Designing a minibinder against a plasmid pRiA4b ORF-3 family protein

The target is a plasmid pRiA4b ORF-3 family protein from Bacillota, or possibly one domain of it. Its site combines strand residues, one face of a helix and nearby loops, and the binder is an 83-residue miniprotein.

Target sequence: MKSYIIRIELEESNPLIWRRVVMPAGATFNRLHDIIQNVTNFQSGYPSSGYHLFEFDLTDENKIITNDEEIYLEHQHYKKNKAMYEERLQPMPPEMLQFEEPHQERLKREVRKPTGLKVDDYLEKYKEIRYAYDFGDDWHFIVKLESIVDDYYFGFPRTNGA

Starting binder: DFFFFFLFDPEDPNIYIFILDKDHKLLVILTVDENGKSTITVYKVDKETGEKTPLKVIKKDKPLTLSEFMDILADIRKEFLGN

In silico complex, binder last:
């Protein structure tokens, strides 16, 4: 069974807080979100309710993967109405432009839902995926690809298992 | 939606395997001892308290691959979740 050995690190932690996971190939970004939640909350005893907003920043492709419906719909509206958004900038005073121009640049970023999109191609190509969740506490993680295996052998690191 | 992952620590011989259905009703733990024997323990998990109740123990006289373990998980899922 093709699988990814991944390392999930909490950014800016010292000492470094990290987990190693074997994830079967074909996982969606929603599945990767569930993995991160479970391995980071395992010692607390309970998985997160799934009530929290999250996003993956696919930096190398300038894409956002999120369960935030408002962000998704804003991007769709921008795509459908580009001319209207561009026309807003023309009469706007400089004080307002400092907020509107960054806002429109954010709206230009491709936004995708996590449930239908597989992680495989991006992870294999770029090796790293940035993840953020619970925007009140602002938790940031990086997912790093360590290796790809054709099948995983349980007990291997300890026993050099057969 | 069949979902699992596992953690391991190079200094700890225990390997933790989670079967994560959306209701989090089962936990499956796989360990490999120093003789290469595998023990699989299935727990029922109380979603509100996190209390674990053992349901089944499966022993194999060898280490397992992920492919072999997935077949065992499919049987566990059918027995305890009806899928």
């Amino acid at each position: 069974m093709k699988s990814y050995i991944i390392r999930i690190e909490l950014e800016e932690s010292n000492p470094l807080i990290w987990r190693r996971v074997v994830m079967p190939a074909g996982a969606t970004f929603n599945r990767l979100h569930d993995i991160i939640q479970n391995v980071t909350n395992f010692q607390s005893g309970y998985p997160s309710s799934g009530y929290h907003l999250f996003e993956f920043d696919l930096t190398d492709e300038n894409k956002i993967i999120t369960n935030d419906e408002e962000i998704y719909l804003e991007h769709q509206h921008y795509k459908k109405n580009k001319a209207m958004y561009e026309e807003r900038l023309q009469p706007m005073p400089p004080e307002m432009l400092q907020f509107e121009e960054p806002h429109q640049e954010r709206l230009k970023r491709e936004v995708r839902k996590p449930t239908g999109l597989k992680v495989d191609d991006y992870l294999e190509k770029y090796k790293e995926i940035r993840y953020a969740y619970d925007f009140g506490d602002d938790w940031h993680f990086i997912v790093k690809l360590e290796s790809i295996v054709d099948d995983y052998y349980f007990g291997f690191p300890r026993t050099n298992g057969a | 939606d069949f979902f699992f992952f596992f953690l391991f620590d190079p200094e700890d011989p225990n390997i933790y395997i989670f079967i994560l259905d959306k209701d989090h009703k089962l936990l499956v733990i796989l360990t490999v001892d120093e003789n290469g024997k595998s023990t699989i323990t299935v727990y029922k998990v109380d979603k509100e308290t996190g209390e674990k109740t053992p349901l089944k123990v499966i022993k194999k006289d060898k280490p397992l691959t992920l492919s072999e373990f997935m077949d065992i998980l499919a049987d566990i899922r059918k027995e305890f979740l009806g899928n």

At the outset, binder Leu64 to Met70 lie against target Met1 and Asp151 to Phe154, while binder Asp1 forms a salt bridge with target Arg31. All structures here, and all gains or losses in binding, are computed rather than measured. Substitutions are always in the binder, and each variant is built on and compared with the best design so far.

1. Changing Asp1 to Asn and Pro10 to Glu makes predicted binding weaker. The variant has no reliable placement on the target. Asn lacks the charge that paired with target Arg31, while Pro10 had no steady contact but may have restrained its loop. Either loss could matter, and the starting design stays.

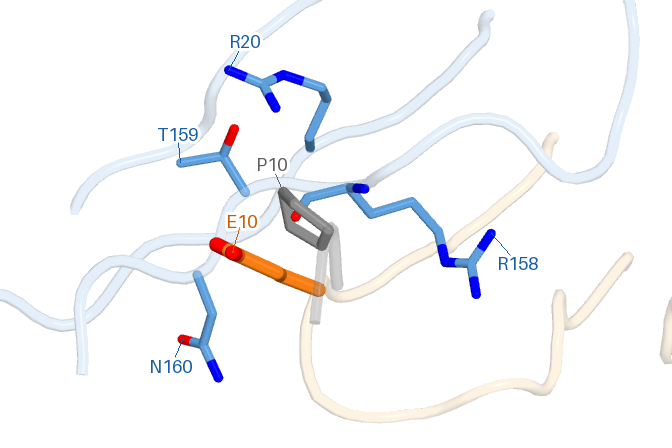
Binder Pro10 to Glu near target Arg20, Arg158, Thr159 and Asn160, with the old side chain gray, the new one orange and target residues blue. These views use one predicted model apiece and draw its polar contacts as dashes; the description keeps to bonds found in a majority of the models.

2. With Phe3 to Asp, Phe5 to Asn, Thr65 to Asn and Leu66 to Arg, predicted affinity falls sharply. Again no dependable pose emerges. The two loop phenylalanines only grazed the target, but Thr65 hydrogen-bonded to target Asp151, and Leu66, in the binder's helix, lay against target Met1, Tyr152 and Phe154. A charge in that nonpolar patch is a plausible cause, though not an isolated one.

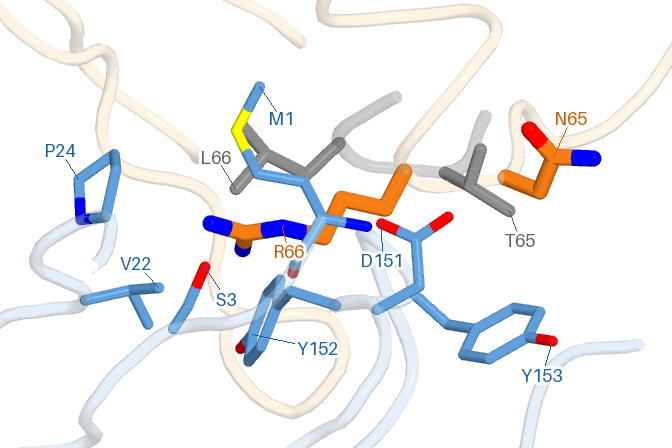
Leu66 to Arg and Thr65 to Asn, laid onto the earlier pose, near target Met1, Asp151, Tyr152 and Tyr153.

3. Pro13 to Asn and Tyr16 to His together are predicted to boost binding. Neither position, both in the binder's second strand, had a steady contact before. His16 now rests against target Phe154, while Asn13 stays clear. The smaller ring may fit better, or removing proline may ease the strand. Both substitutions are carried forward.

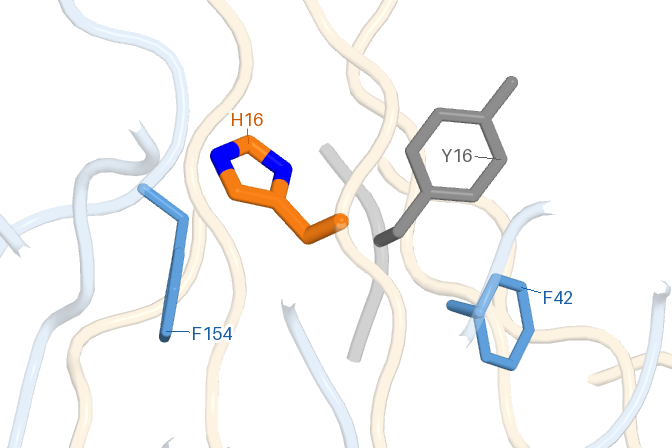
Tyr16 to His, with target Phe42 and Phe154.

4. The modelled interface improves with Ile15 to Trp and Leu20 to Pro. Ile15 made no lasting contact, whereas the broad indole of Trp reaches target Val22, Tyr152 and Phe154, a hydrophobic patch that should suit it. Loop position 20 remains off the interface. The pose shifts: binder Phe6 and Phe8 gain backbone hydrogen bonds to target Val22 and Arg20, binder Phe5 meets target Ile35, and binder Leu27 leaves target Phe42. This becomes the best design so far.

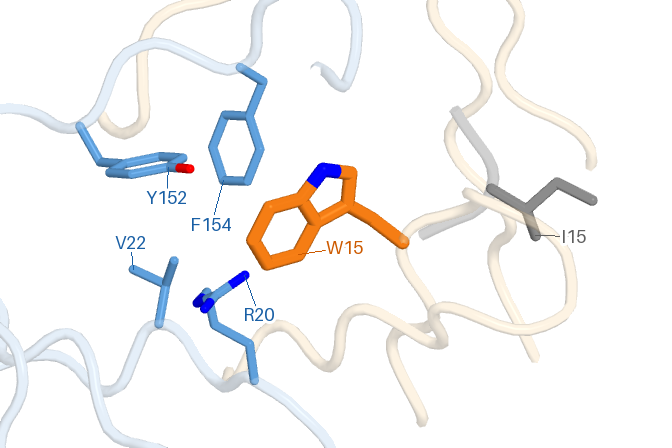
Ile15 to Trp, with target Arg20, Val22, Tyr152 and Phe154.

5. Combining Phe4 to Leu, Trp15 to Glu, Val28 to Ile and Glu34 to Lys lowers predicted affinity. Glu15 keeps none of the tryptophan's contacts, as one might expect of a carboxylate facing a greasy surface. The pose moves, position 34 leaves target Phe156, and position 28 still touches nothing. Leu4 gains target Arg31, Ile35 and Asn38, apparently too little to compensate, and the variant is dropped.

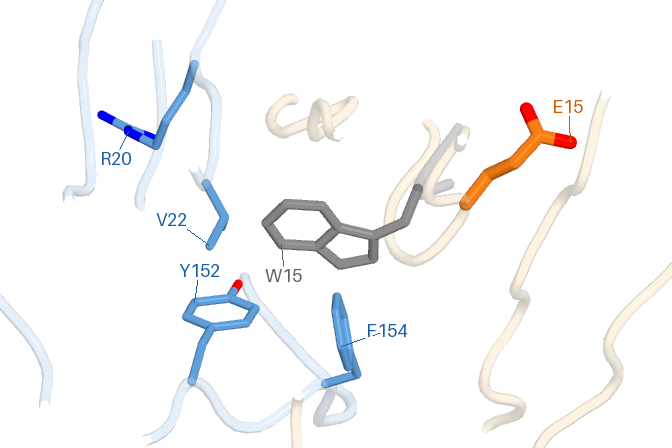
Trp15 to Glu, with target Arg20, Val22, Tyr152 and Phe154.

6. Predicted binding is weaker with Lys47 to Pro and Pro63 to Lys, both in loops. Position 47 is away from the target either way. Lys63 keeps the proline's contact with target Tyr153 and adds Gly155, but binder Asp9 loses a salt bridge to target Arg19 and binder Leu66 slips off target Asp151. The cost may be indirect, and neither substitution is kept.

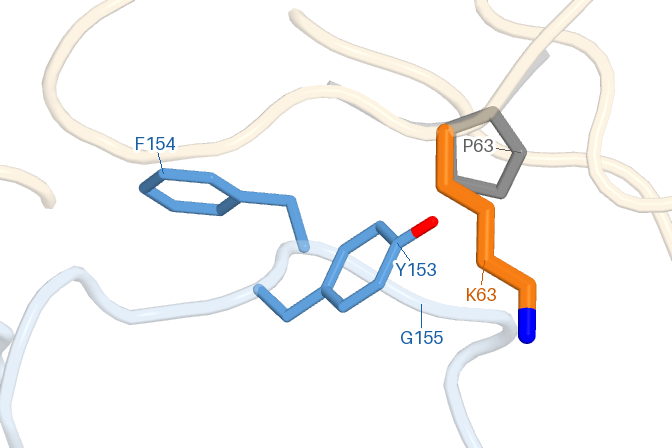
Pro63 to Lys, with target Tyr153, Phe154 and Gly155.

7. The set Phe4 to Glu, Phe6 to His, Phe18 to Leu and Asp33 to Tyr is predicted to diminish binding. Phe6, in the first strand, lay on target Val22 and Phe154 and paired with the Val22 backbone. His6 touches target Val39 instead, and binder Phe8 loses its packing on target Arg20 and Pro157, which suggests a displaced strand. Glu4 gains a hydrogen bond to target Asn38, Leu18 loses a faint contact there, and position 33 still only brushes target Phe156. The variant is set aside.

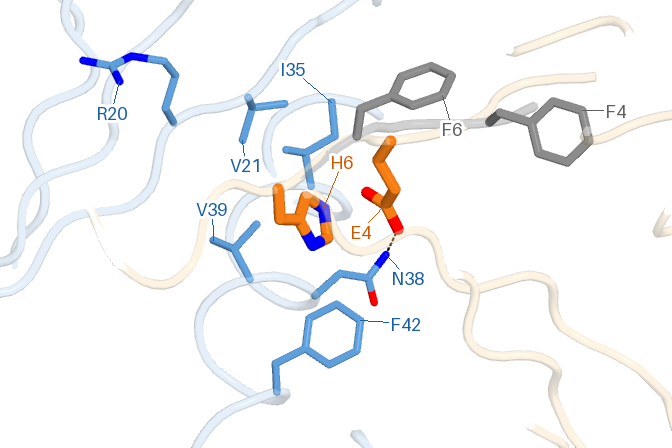
Phe6 to His and Phe4 to Glu, with the old binder laid onto the new pose, near target Val21, Ile35, Asn38 and Val39.

8. With Phe6 to Glu and Met70 to Leu, the modelled interface deteriorates badly. Leu70 still covers target Met1, but Glu6 gives up target Val22 and Phe154, backbone bond included, and scarcely reaches Arg20. Its binder neighbours Phe5 and Phe8 lose packing too. Removing the hydrophobic ring looks the likelier cause, and both substitutions are discarded.

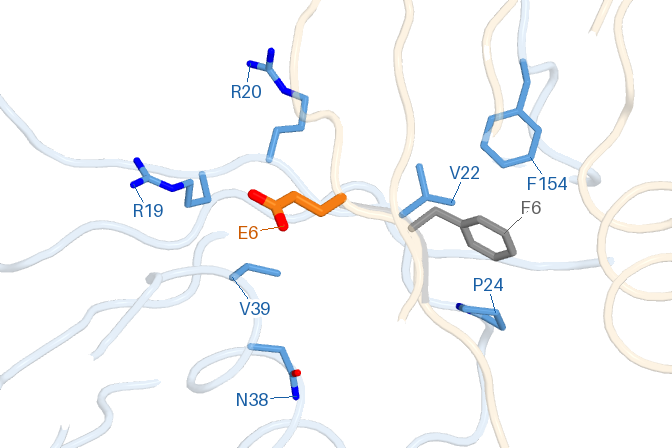
Phe6 to Glu, with target Arg20, Val22 and Phe154.

9. Phe6 to Met with Glu34 to Asp makes predicted binding much weaker. Met6 keeps the backbone bond and both packing partners, so its own contacts do not explain the drop. The shorter Asp34 hardly reaches target Phe156, binder Phe8 loses its packing on target Arg20 and Pro157, and the salt bridge from binder Asp9 disappears. Phe8 suffers in every variant that replaces Phe6, so the rigid ring may help seat the whole strand. Phe6 and Glu34 stay.

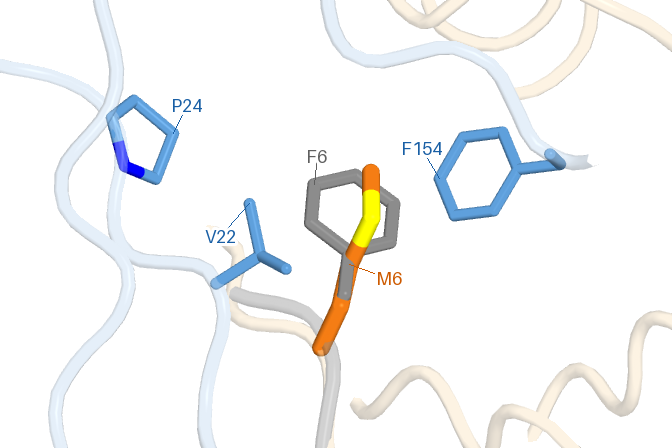
Phe6 to Met, with target Val22, Pro24 and Phe154.

10. Leu7 to Val and Leu30 to Ile leave predicted affinity about the same. Val7 keeps target Arg19 and Val39 and adds Val21, while Ile30, in the third strand, loses target Phe154. These conservative substitutions may offset each other or may each matter little. Neither is carried forward.

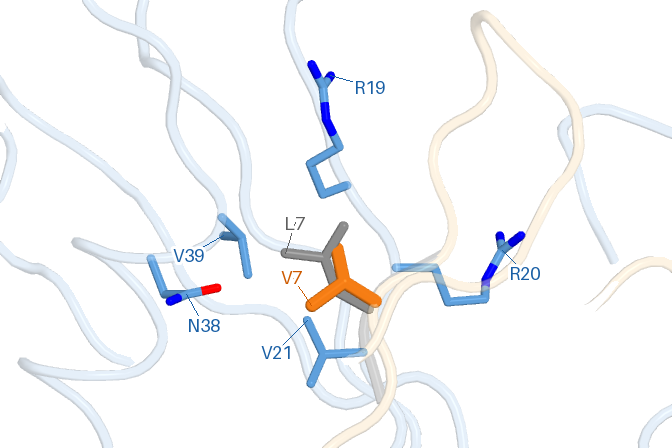
Leu7 to Val, with target Arg19, Val21 and Val39.

11. Predicted affinity rises with Glu34 to Lys, Glu48 to Lys, Pro63 to Val and Phe69 to Met. Pro63 touched only target Tyr153, whereas the branched Val also covers Phe154 and Gly155. Met69, in the helix, keeps target Phe154, Lys34 keeps target Phe156, and position 48 makes no contact. Lys34 also appeared in the weaker variant 5, so it is no guarantee of a gain. None can be credited alone, and all four enter the best design so far.

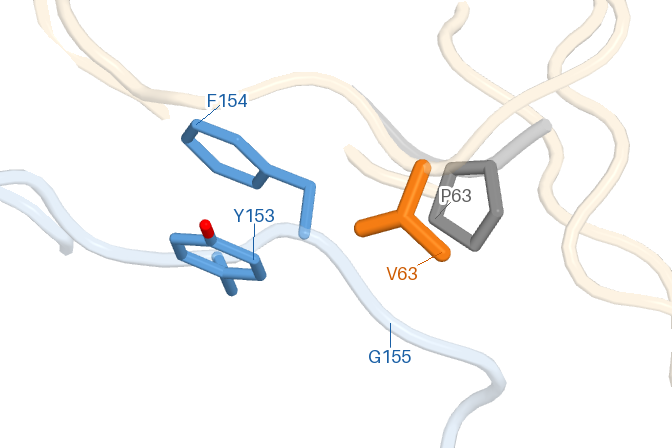
Pro63 to Val, with target Tyr153, Phe154 and Gly155.

12. Lys25 to Arg and Met69 to Gln are predicted to diminish binding greatly. The variant cannot be placed with confidence. Lys25 had no steady contact and Arg keeps its charge, so suspicion falls on position 69, where a polar amide replaces a nonpolar chain that lay on target Phe154. The variant is dropped.

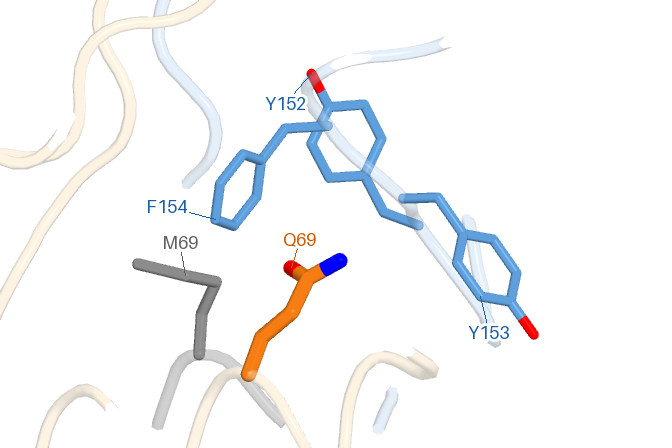
Met69 to Gln, with target Tyr152, Tyr153 and Phe154.

13. After Asp9 to Asn, His16 to Phe, Lys25 to Glu and Leu30 to Phe, predicted binding is far weaker. Asp9 and His16 both lie against target Phe42 in the best design so far; Phe16 keeps that contact, but Asn9 does not. Phe30 still meets target Phe154, Glu25 grazes target Pro47, and binder Val63 loses target Gly155. Extra bulk might crowd the interface, but these modest changes do not account for so large a loss. Nothing is kept.

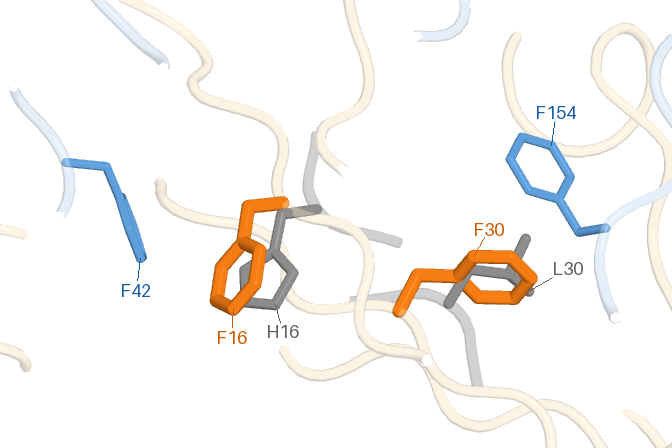
His16 to Phe and Leu30 to Phe, with target Phe42 and Phe154.

14. Phe5 to Met, Leu7 to Glu, Leu66 to Ile and Ser67 to Asp bring a steep fall in predicted affinity. Ser67 hydrogen-bonded to target Asp151 through both side chain and backbone. Asp67 instead puts one negative charge beside another, and the bond from binder Thr65 to that target residue also goes. Ile66 keeps most of the leucine's contacts, Met5 moves toward target Met23 and Arg31, and Glu7 gains a salt bridge to target Arg19. Repulsion plausibly outweighs that gain, and the variant is set aside.

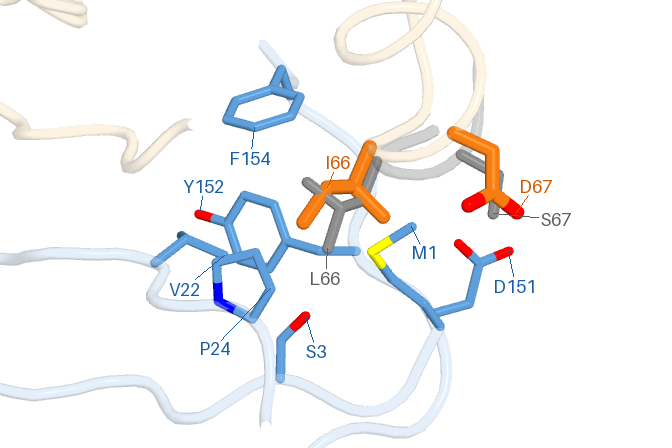
Leu66 to Ile and Ser67 to Asp, with target Met1, Asp151, Tyr152 and Phe154.

15. Predicted binding is essentially unchanged by Val32 to Thr and Val63 to Pro. Thr32, similar in shape to Val, keeps target Gly155 and Phe156 and adds a hydrogen bond to the target's Phe154 backbone. Pro63 retreats to target Tyr153 alone. The new bond may balance the lost packing, and both valines stay.

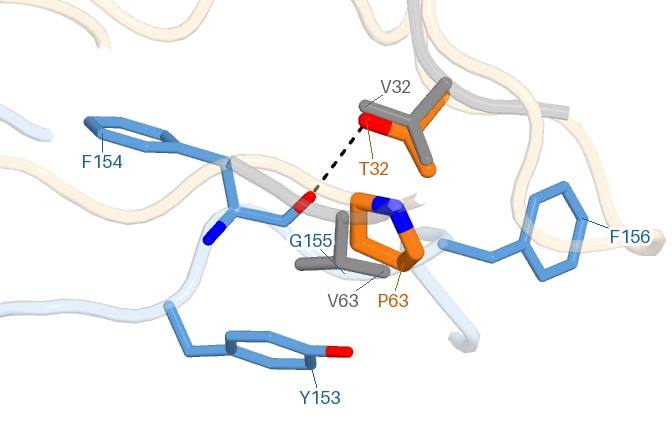
Val32 to Thr and Val63 to Pro, with target Tyr153, Phe154, Gly155 and Phe156.

16. With Asp1 to Gln, Phe18 to Thr, Thr65 to Ile and Met69 to Tyr, the modelled interface deteriorates markedly. Ile65 keeps its packing but has no hydroxyl for target Asp151. The small Thr18 loses target Phe42 and only skims Asn38. Gln1 loses a faint contact with target Arg31, and binder Phe3 leaves target Pro24 and Ala27. Tyr69 still touches target Phe154, though its hydroxyl may be unwelcome there. The losses cannot be separated, and none of these substitutions is kept.

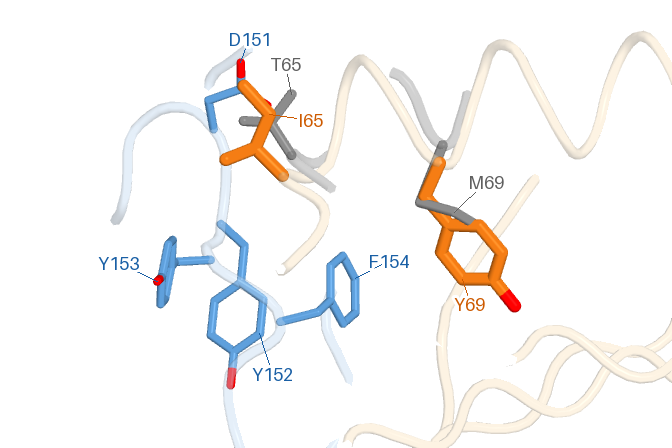
Thr65 to Ile and Met69 to Tyr, with target Asp151, Tyr152, Tyr153 and Phe154.

The best design overall is variant 11, with a confidently modelled interface and much stronger predicted binding than the start. It carries Asn13, Trp15, His16, Pro20, Lys34, Lys48, Val63 and Met69.

Final binder: DFFFFFLFDPEDNNWHIFIPDKDHKLLVILTVDKNGKSTITVYKVDKKTGEKTPLKVIKKDKVLTLSEMMDILADIRKEFLGN

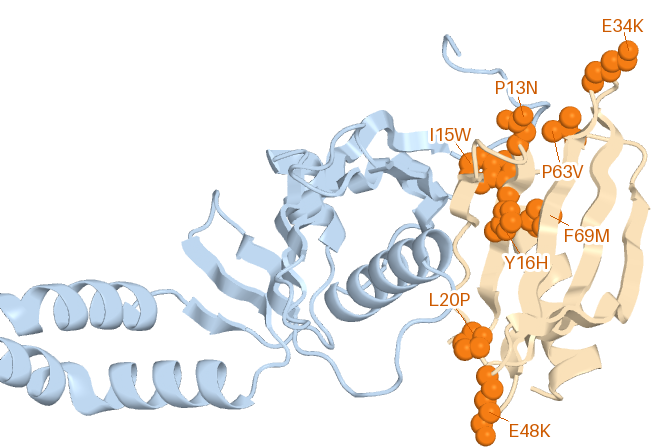
The final complex, with the target pale blue, the binder pale orange and side chains that differ from the start as orange spheres.

The predictions favor a binder that surrounds target Phe154 and neighbouring Val22 and Tyr152 with largely nonpolar side chains: Phe at 6, Trp at 15, Leu at 66 and Met at 69. Backbone hydrogen bonds secure this patch, from binder Phe6 and Phe8 to target Val22 and Arg20, and from binder Leu64 and Leu66 to target Phe154 and Tyr152. Target Asp151 is best met by small hydroxyl residues at binder 65 and 67, while the rings of binder Phe5, His16 and Phe18 cover the target helix from Ile35 to Phe42. Binder positions 7, 32 and 63 appear to tolerate some small, uncharged alternatives.

Since substitutions always came in groups, the cautions are inferences. The predictions argue against charges at binder 6, 15 or 66, even a nonpolar Met in place of Phe6, polar groups at 69, and an acid at 67 facing target Asp151.